The target is a GyrI-like small molecule binding domain-containing protein from Pseudonocardia.

Target sequence: MTTSTSVPDVIDIPARDVLTVDGAGAPESPEFGTAIQALYAVRAALGDLTDVPLEGTYTQGGDPAAFDLDAPQGWQWRLAVPAPAGATEDAVAAAAAPFGVAVRLRHVPAQRVARLLHHGPYSAERPALEALRRFVAAQGRTPAEGHTEVYLTDPSTVPPEELRTWLQLSLDDDRGSAADAPARRRA

Starting nanobody, numbered sequentially along the chain: EVQLLESGGGEVQPGGSLRLSCAASGFTFQLYAMSWYRQAPGKQREWVSTISLFLRTHYAESVKGRFTISRDNAKNTLYLQMSSLRAEDTAVYYCAAAQGFYGPVDIEDESSYEYWGQGTLVTVKP

A model of the two together, with the target as the first chain:
């Protein structure tokens, strides 16, 4: 029996620029794979060959706490990678044109997220995601829409038992509950 | 029917260059890690290079700096640009596909690869 011993925390992610592709449906579709290629190819075309994690933000509509990991046909997704320094909308659009997908350059403001590091296959994420949701609820917080995964390892070249993935829930300002934000991970 | 068709092999002088192509059909190419393998006469087939779903590239030490793997998912095509070719690069070159996003992949283990091409011969003159 293998169990994760990761502990959830809350962190602040600084404002950043990202490249994104939006889509819908199961990750097994060609559109998901084409979006991934377009994101990394645009980075390479703009001169940035550094290895960076892919981020996927997944929604299903309705209550974010009820997101069903086993019902991918109903998912909507946004895939994101860091934008290369100096990227412009025109350069991104030109680099993306061969892939037939809309790659967008977006400025993402600073975010507050709850996160938990999942070690192992994606199919085993349910207990970790449930633990993360319980952690958020126990602090009197309501997560914003979207379950985000940050893929620290490339699933096409890393054995499933070695995969490492941040599971993240974006936190809104809590206008109706706690007076103060939870303690930050760093000062 | 799944098909991987290599082309671009041929005869070349030492120090020369060749570009191999592998045309893929019959499967969702975009969700597969793609690799090149090679087999010299009388030798075991050996891993050369892999390009992942995240377009991360990996190379055998013997070819680093001389070979460049790339893919074009819109054209379902894998490429290997070979330069500074040496006599020891003489081999039949194969493209291979391993299951993508949730598949178990050890890129250097042939058992990870579900589909294989028939090969294209590269001969580097002594």
């Amino acid at each position: 029996m293998t169990t994760s011993t990761s502990v959830p925390d809350v962190i602040d992610i600084p404002a950043r620029d990202v490249l994104t592709v939006d889509g819908a449906g199961a990750p097994e579709s060609p559109e998901f794979g084409t979006a991934i290629q377009a994101l990394y190819a645009v980075r390479a075309a703009l001169g940035d060959l550094t290895d960076v994690p892919l981020e996927g933000t997944y929604t299903q509509g309705g209550d974010p706490a009820a997101f069903d990991l086993d019902a991918p046909q109903g998912w909507q997704w946004r895939l994101a990678v860091p934008a290369p320094a100096g990227a412009t909308e025109d350069a991104v659009a030109a680099a993306a044109a061969p892939f037939g997908v809309a790659v967008r350059l977006r400025h993402v403001p600073a975010q507050r997220v709850a996160r938990l590091l999942h070690h192992g296959p994606y199919s085993a994420e349910r207990p970790a995601l449930e633990a993360l949701r319980r952690f958020v609820a126990a602090q009197g917080r309501t997560p914003a829409e979207g379950h985000t995964e940050v893929y620290l390892t490339d699933p096409s070249t890393v054995p499933p038992e070695e995969l490492r993935t941040w599971l993240q829930l974006s936190l809104d300002d809590d206008r109706g509950s706690a007076a103060d934000a939870p303690a930050r991970r760093r000062a | 029917e799944v098909q991987l068709l290599e082309s671009g092999g041929g005869e070349v002088q030492p120090g020369g260059s060749l570009r191999l192509s592998c045309a893929a059909s019959g499967f969702t190419f975009q969700l597969y890690a793609m690799s090149w393998y090679r087999q010299a006469p009388g030798k075991q087939r050996e891993w050369v290079s892999t390009i992942s779903l995240f377009l991360r590239t990996h190379y055998a030490e013997s070819v680093k700096g001389r070979f460049t793997i790339s893919r074009d998912n819109a054209k379902n095509t894998l490429y290997l640009q070979m330069s500074s070719l040496r006599a020891e690069d003489t081999a039949v070159y194969y493209c291979a596909a391993a299951q993508g996003f949730y598949g178990p992949v050890d890129i250097e283990d042939e058992s990870s690869y579900e589909y294989w091409g028939q090969g294209t011969l590269v001969t580097v003159k002594p």

All structures and outcomes here are computed predictions, with no experimental measurement behind them.

Step 1 makes two mutations in the binder's CDR2, S52T and F54Y. S52 hydrogen-bonds to target D154, while F54 nestles among target I36, Y40, L54, Y151, D154 and P155. The pair is computed to be unfavorable and is dropped. The variant has no reliable placement on the target, so its contacts are unknown. Either the added methyl or the added hydroxyl could disturb a close fit.

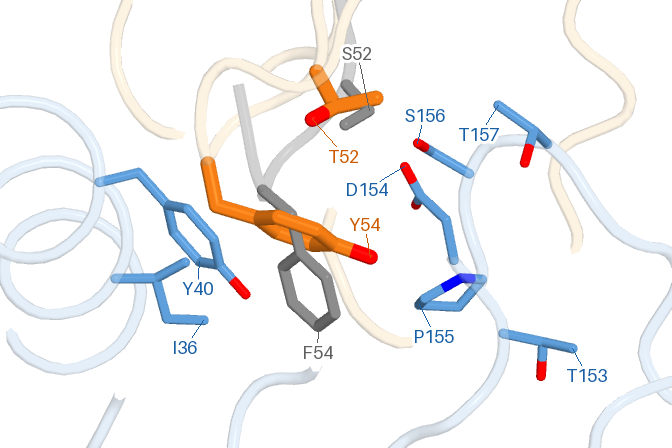
S52T and F54Y near target I36, Y40 and D154, with old side chains gray, new ones orange and target residues blue. Throughout, dashed lines are the polar contacts of just the one model drawn; the text follows the consensus of the predictions, so the two can differ.

Step 2 tries I107N in CDR3, where the isoleucine rests against target T157. The variant is inferior by the score to the starting design, and its position is uncertain. Asparagine is short and polar, and may offer too little nonpolar surface to the threonine's methyl group.

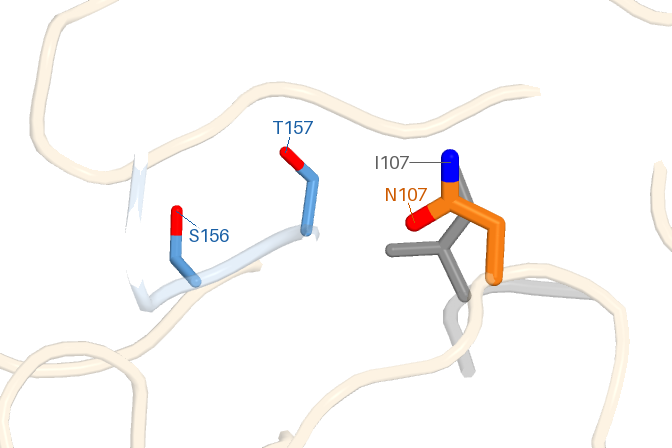
I107N beside target S156 and T157.

In step 3, Q30R replaces a CDR1 glutamine lying against G33 in a target helix. This mutation is computed to be unfavorable. No dependable contacts emerge, but glycine lets a partner approach the helix closely, and a long, charged arginine may be hard to accommodate there.

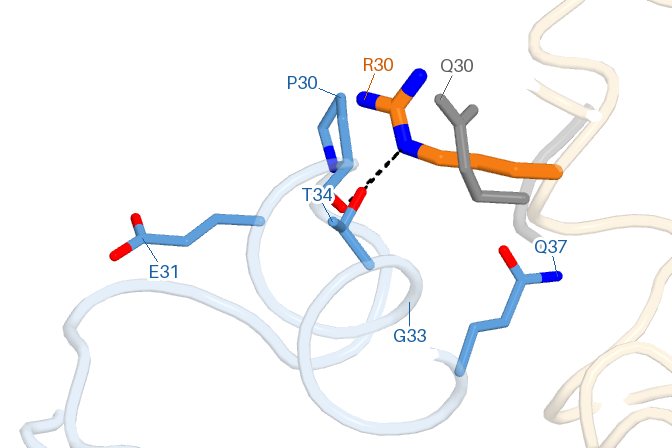
Q30R with target P30, G33 and Q37.

Step 4 takes F54Y alone, altering the ring that sits against target I36, Y40 and their neighbors. By the score it is inferior, so this mutation carries a cost even without S52T. The complex is not modelled with confidence. Plausibly, the hydroxyl enters largely nonpolar surroundings without finding a hydrogen-bond partner.

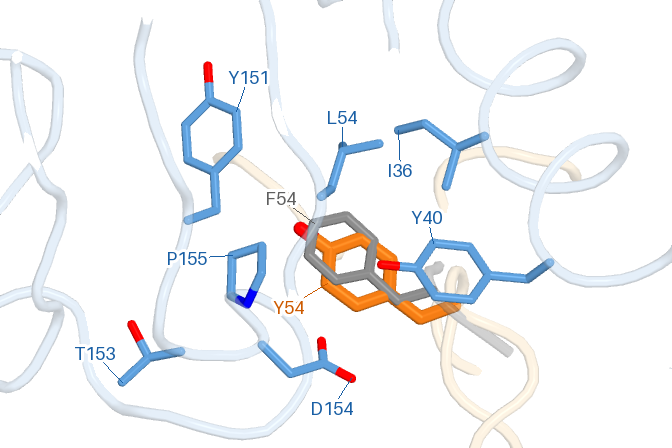
F54Y among target I36, Y40, L54 and Y151.

Step 5 combines L55W and R56I in CDR2. L55 leans on target Q37 and Y40, while R56 touches target D51 and hydrogen-bonds to the backbone of target V52. Together the mutations are computed to be unfavorable, and the geometry is unresolved. Tryptophan may be too bulky, and an isoleucine side chain cannot donate arginine's hydrogen bond, but the effects cannot be separated.

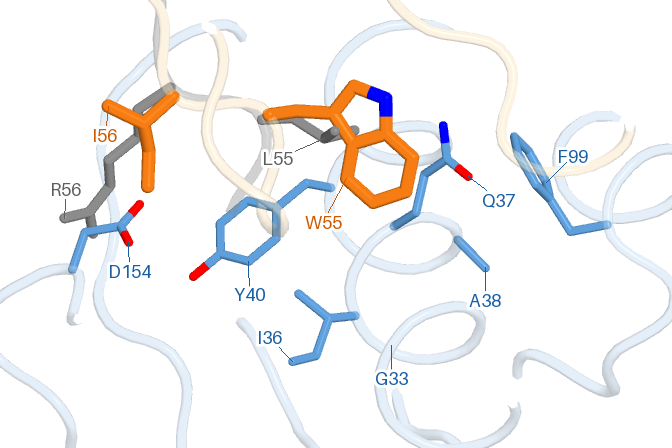
L55W and R56I, laid onto the earlier design's pose, near target Q37, Y40 and D154.

Step 6 introduces T50L at a CDR2 position that only grazes target T157. The result is about level by the score, and the starting design remains the running best. The leucine now packs against T157 and binder F101 reaches target I36, but binder A33 and V105 lose their respective contacts with target S156 and T157. Gains and losses appear to cancel.

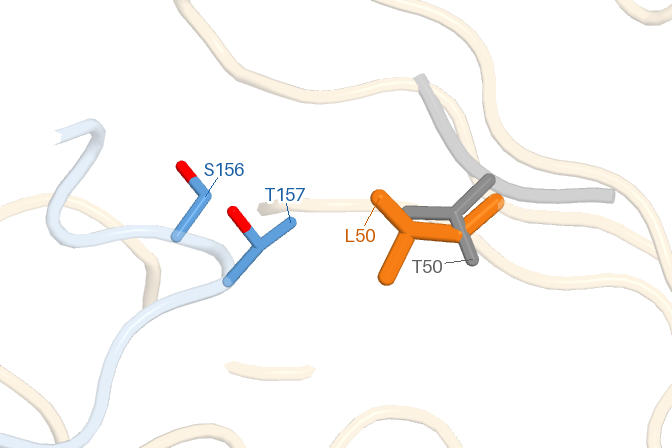
T50L next to target S156 and T157.

Step 7 pairs L55V with R56Y, changing the leucine on target Q37 and Y40 and the arginine on target D51 and V52. This combination is inferior by the score and yields no trustworthy structure. Valine may fall short of the helix, or tyrosine may be a poor substitute for a positive charge beside an aspartate.

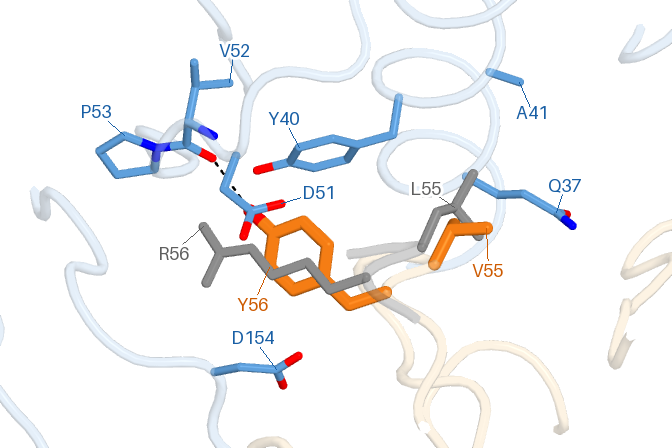
L55V and R56Y with target Q37, Y40, D51 and V52.

Step 8, F54M, exchanges the ring lying among target I36, Y40 and P155 for a flexible thioether chain. The change is computed to be roughly neutral and is not kept. Methionine's contacts cannot be assigned reliably, though the result suggests that a large, nonpolar side chain can serve here without being aromatic.

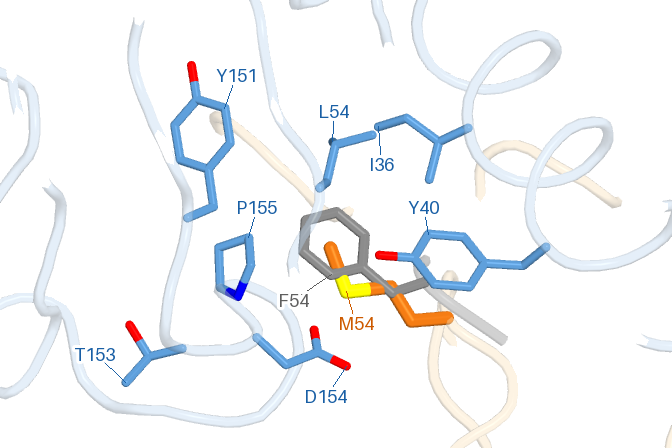
F54M among target I36, Y40, Y151 and P155.

Step 9 makes F54V at that same nonpolar patch, together with Y102N in CDR3, where the tyrosine only brushes target Y122. Against the running best, the variant is inferior by the score. Its placement is doubtful. Valine may leave the patch poorly covered, although losing the tyrosine could also matter.

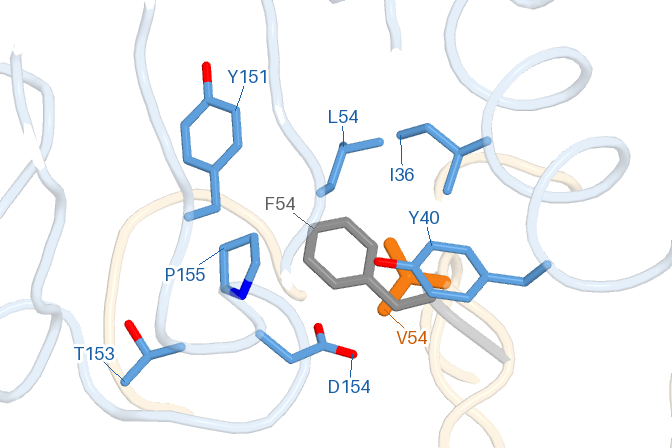
F54V, laid onto the earlier design's pose, near target I36, Y40 and Y151.

In step 10, F54T and R56K replace the ring on target I36 and Y40 and the arginine on target D51 and V52. The outcome is computed to be unfavorable, with no well-defined complex. Threonine is small and polar, while lysine keeps the charge but lacks arginine's broad hydrogen-bonding group. Either mutation could be responsible.

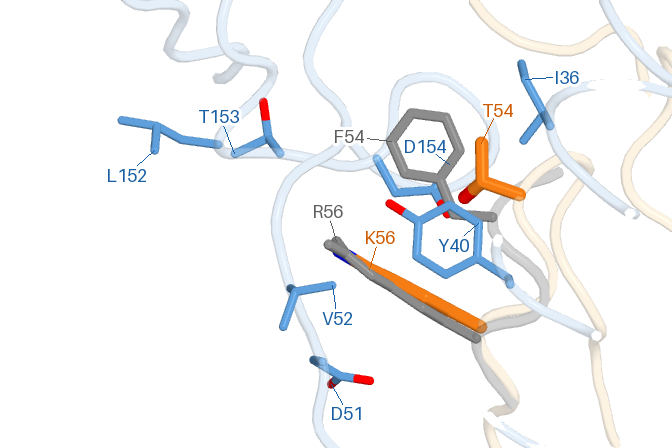
F54T and R56K, laid onto the earlier design's pose, near target Y40, D51 and V52.

Step 11 tests Q30V, at the CDR1 glutamine that meets target G33. It is superior by the score and becomes the running best. V30 packs against target P30 and G33, and a hydrogen bond involving backbone links it to target Q37. Elsewhere, binder Y102 gains contact with target P27. A compact nonpolar side chain probably fits this helix face better than the longer glutamine or arginine.

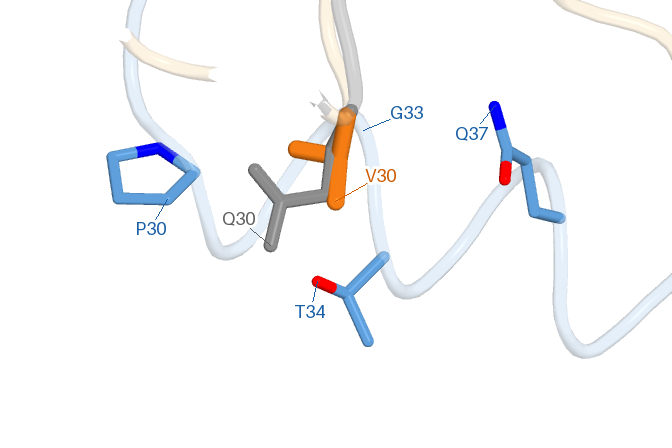
Q30V with target P30, G33, T34 and Q37.

Step 12 adds L53S and F101I to the design carrying V30. In CDR2, L53 has a backbone hydrogen bond with target S156, and in CDR3, F101 lies against target F32, Y122 and P155. The pair is computed to be strongly unfavorable and is set aside. No reliable arrangement is found. Losing aromatic packing is a plausible cause, but serine could also unsettle CDR2.

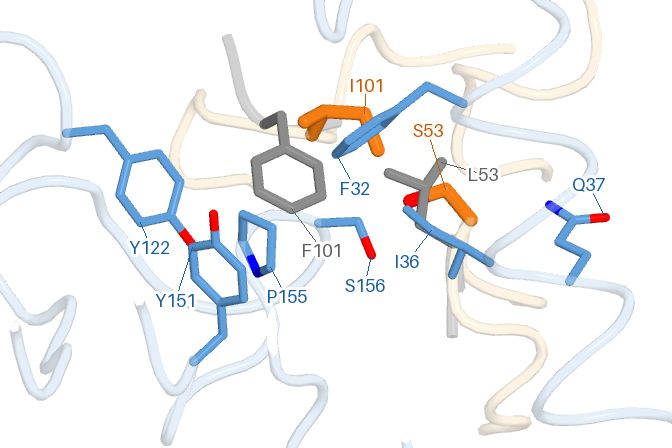
L53S and F101I, laid onto the earlier design's pose, near target F32, Y122, P155 and S156.

Step 13 changes CDR3 with P104S and I107K. P104 has no consistent target contact, and I107 rests on target T157. Computed to be favorable, both mutations join V30 in the running best. S104 touches target P160, and K107 keeps the T157 contact, perhaps through the long hydrocarbon stretch that asparagine lacks. Binder V105 gains a backbone-to-backbone hydrogen bond with target V158, while binder D106 and L31 meet target P159 and S29, respectively. Removing proline may let the loop settle, though neither mutation is tested alone.

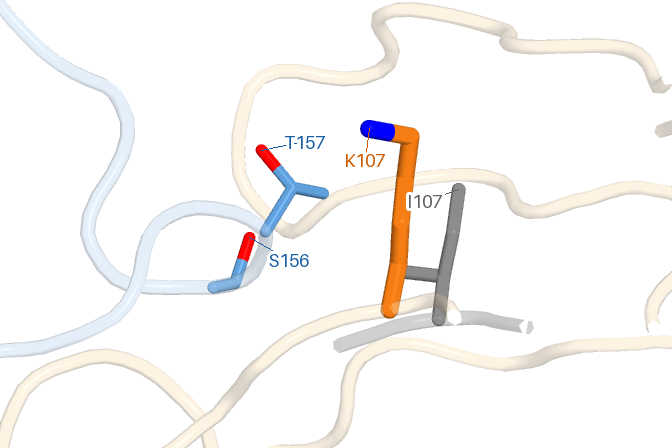
I107K beside target S156 and T157.

Step 14, S104G, removes the serine side chain at the position contacting target P160. The variant is superior by the score and is carried forward. G104 only skims the target loop, but new backbone-to-backbone hydrogen bonds join binder G100 to target S156 and binder V105 to target P155. Binder L55 loses its contact with target Y40. Glycine's small size and conformational freedom probably let the two backbones align more closely.

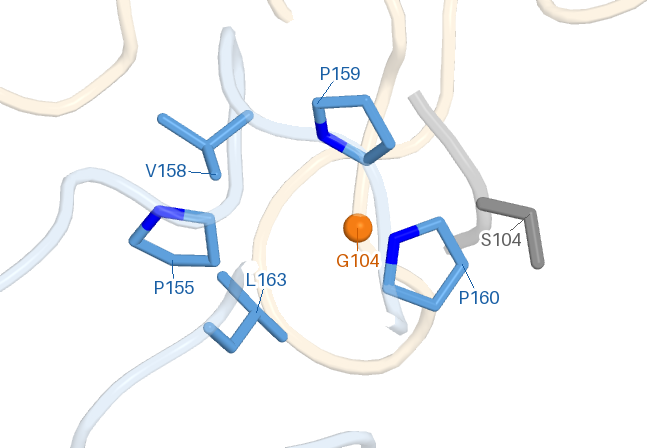
S104G with target P155, V158, P159, P160 and L163.

Step 15 applies F54V alone to the running best, in which the ring contacts target I36, Y40, L54, D154 and P155. By the score, the variant is far inferior. Valine retains only Y40. Although binder L53 gains a backbone hydrogen bond with target Q37, binder G100 loses its bond to target S156 and binder F101 leaves target Y122. Underfilling this patch seems to disturb CDR3 as well.

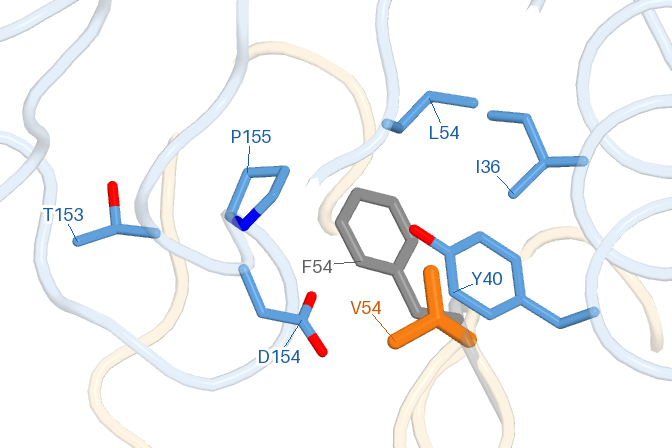
F54V among target I36, Y40, L54, D154 and P155.

The overall best is the design from step 14, which differs from the start by Q30V, P104G and I107K. It is far superior to the start by the score, and its interface is predicted with confidence.

Final sequence: EVQLLESGGGEVQPGGSLRLSCAASGFTFVLYAMSWYRQAPGKQREWVSTISLFLRTHYAESVKGRFTISRDNAKNTLYLQMSSLRAEDTAVYYCAAAQGFYGGVDKEDESSYEYWGQGTLVTVKP

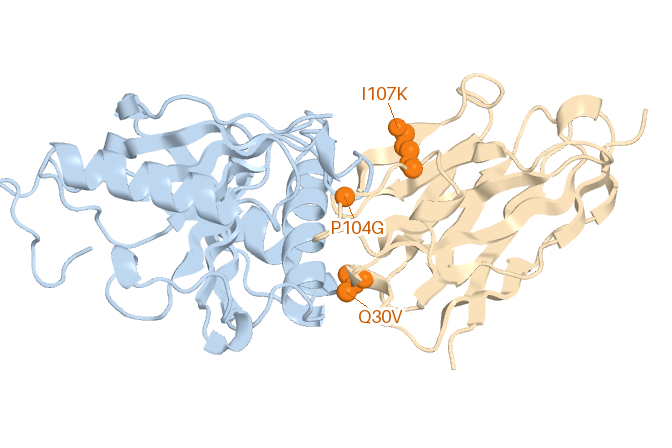
The whole final complex, with the target pale blue, the binder pale orange and side chains that differ from the start as orange spheres.

Against this target, the predictions favor a large nonpolar side chain at binder position 54, covering target I36, Y40, L54 and P155. Phenylalanine suits it and methionine is about level in the starting design, whereas valine and tyrosine are best avoided. At binder position 30, they favor compact valine against the helix at target G33, and disfavor arginine.

In CDR3, they favor glycine at 104, with the nearby backbone hydrogen-bonded to target P155, S156 and V158. Position 107 appears to need enough hydrocarbon to rest on target T157, which isoleucine and lysine supply better than asparagine.

The predictions also support keeping the binder's aromatic F101 against target F32 and Y122, R56 in its salt bridge with target D51, and S52, L53 and L55 in CDR2. That advice is less certain, because these residues are only ever mutated in pairs.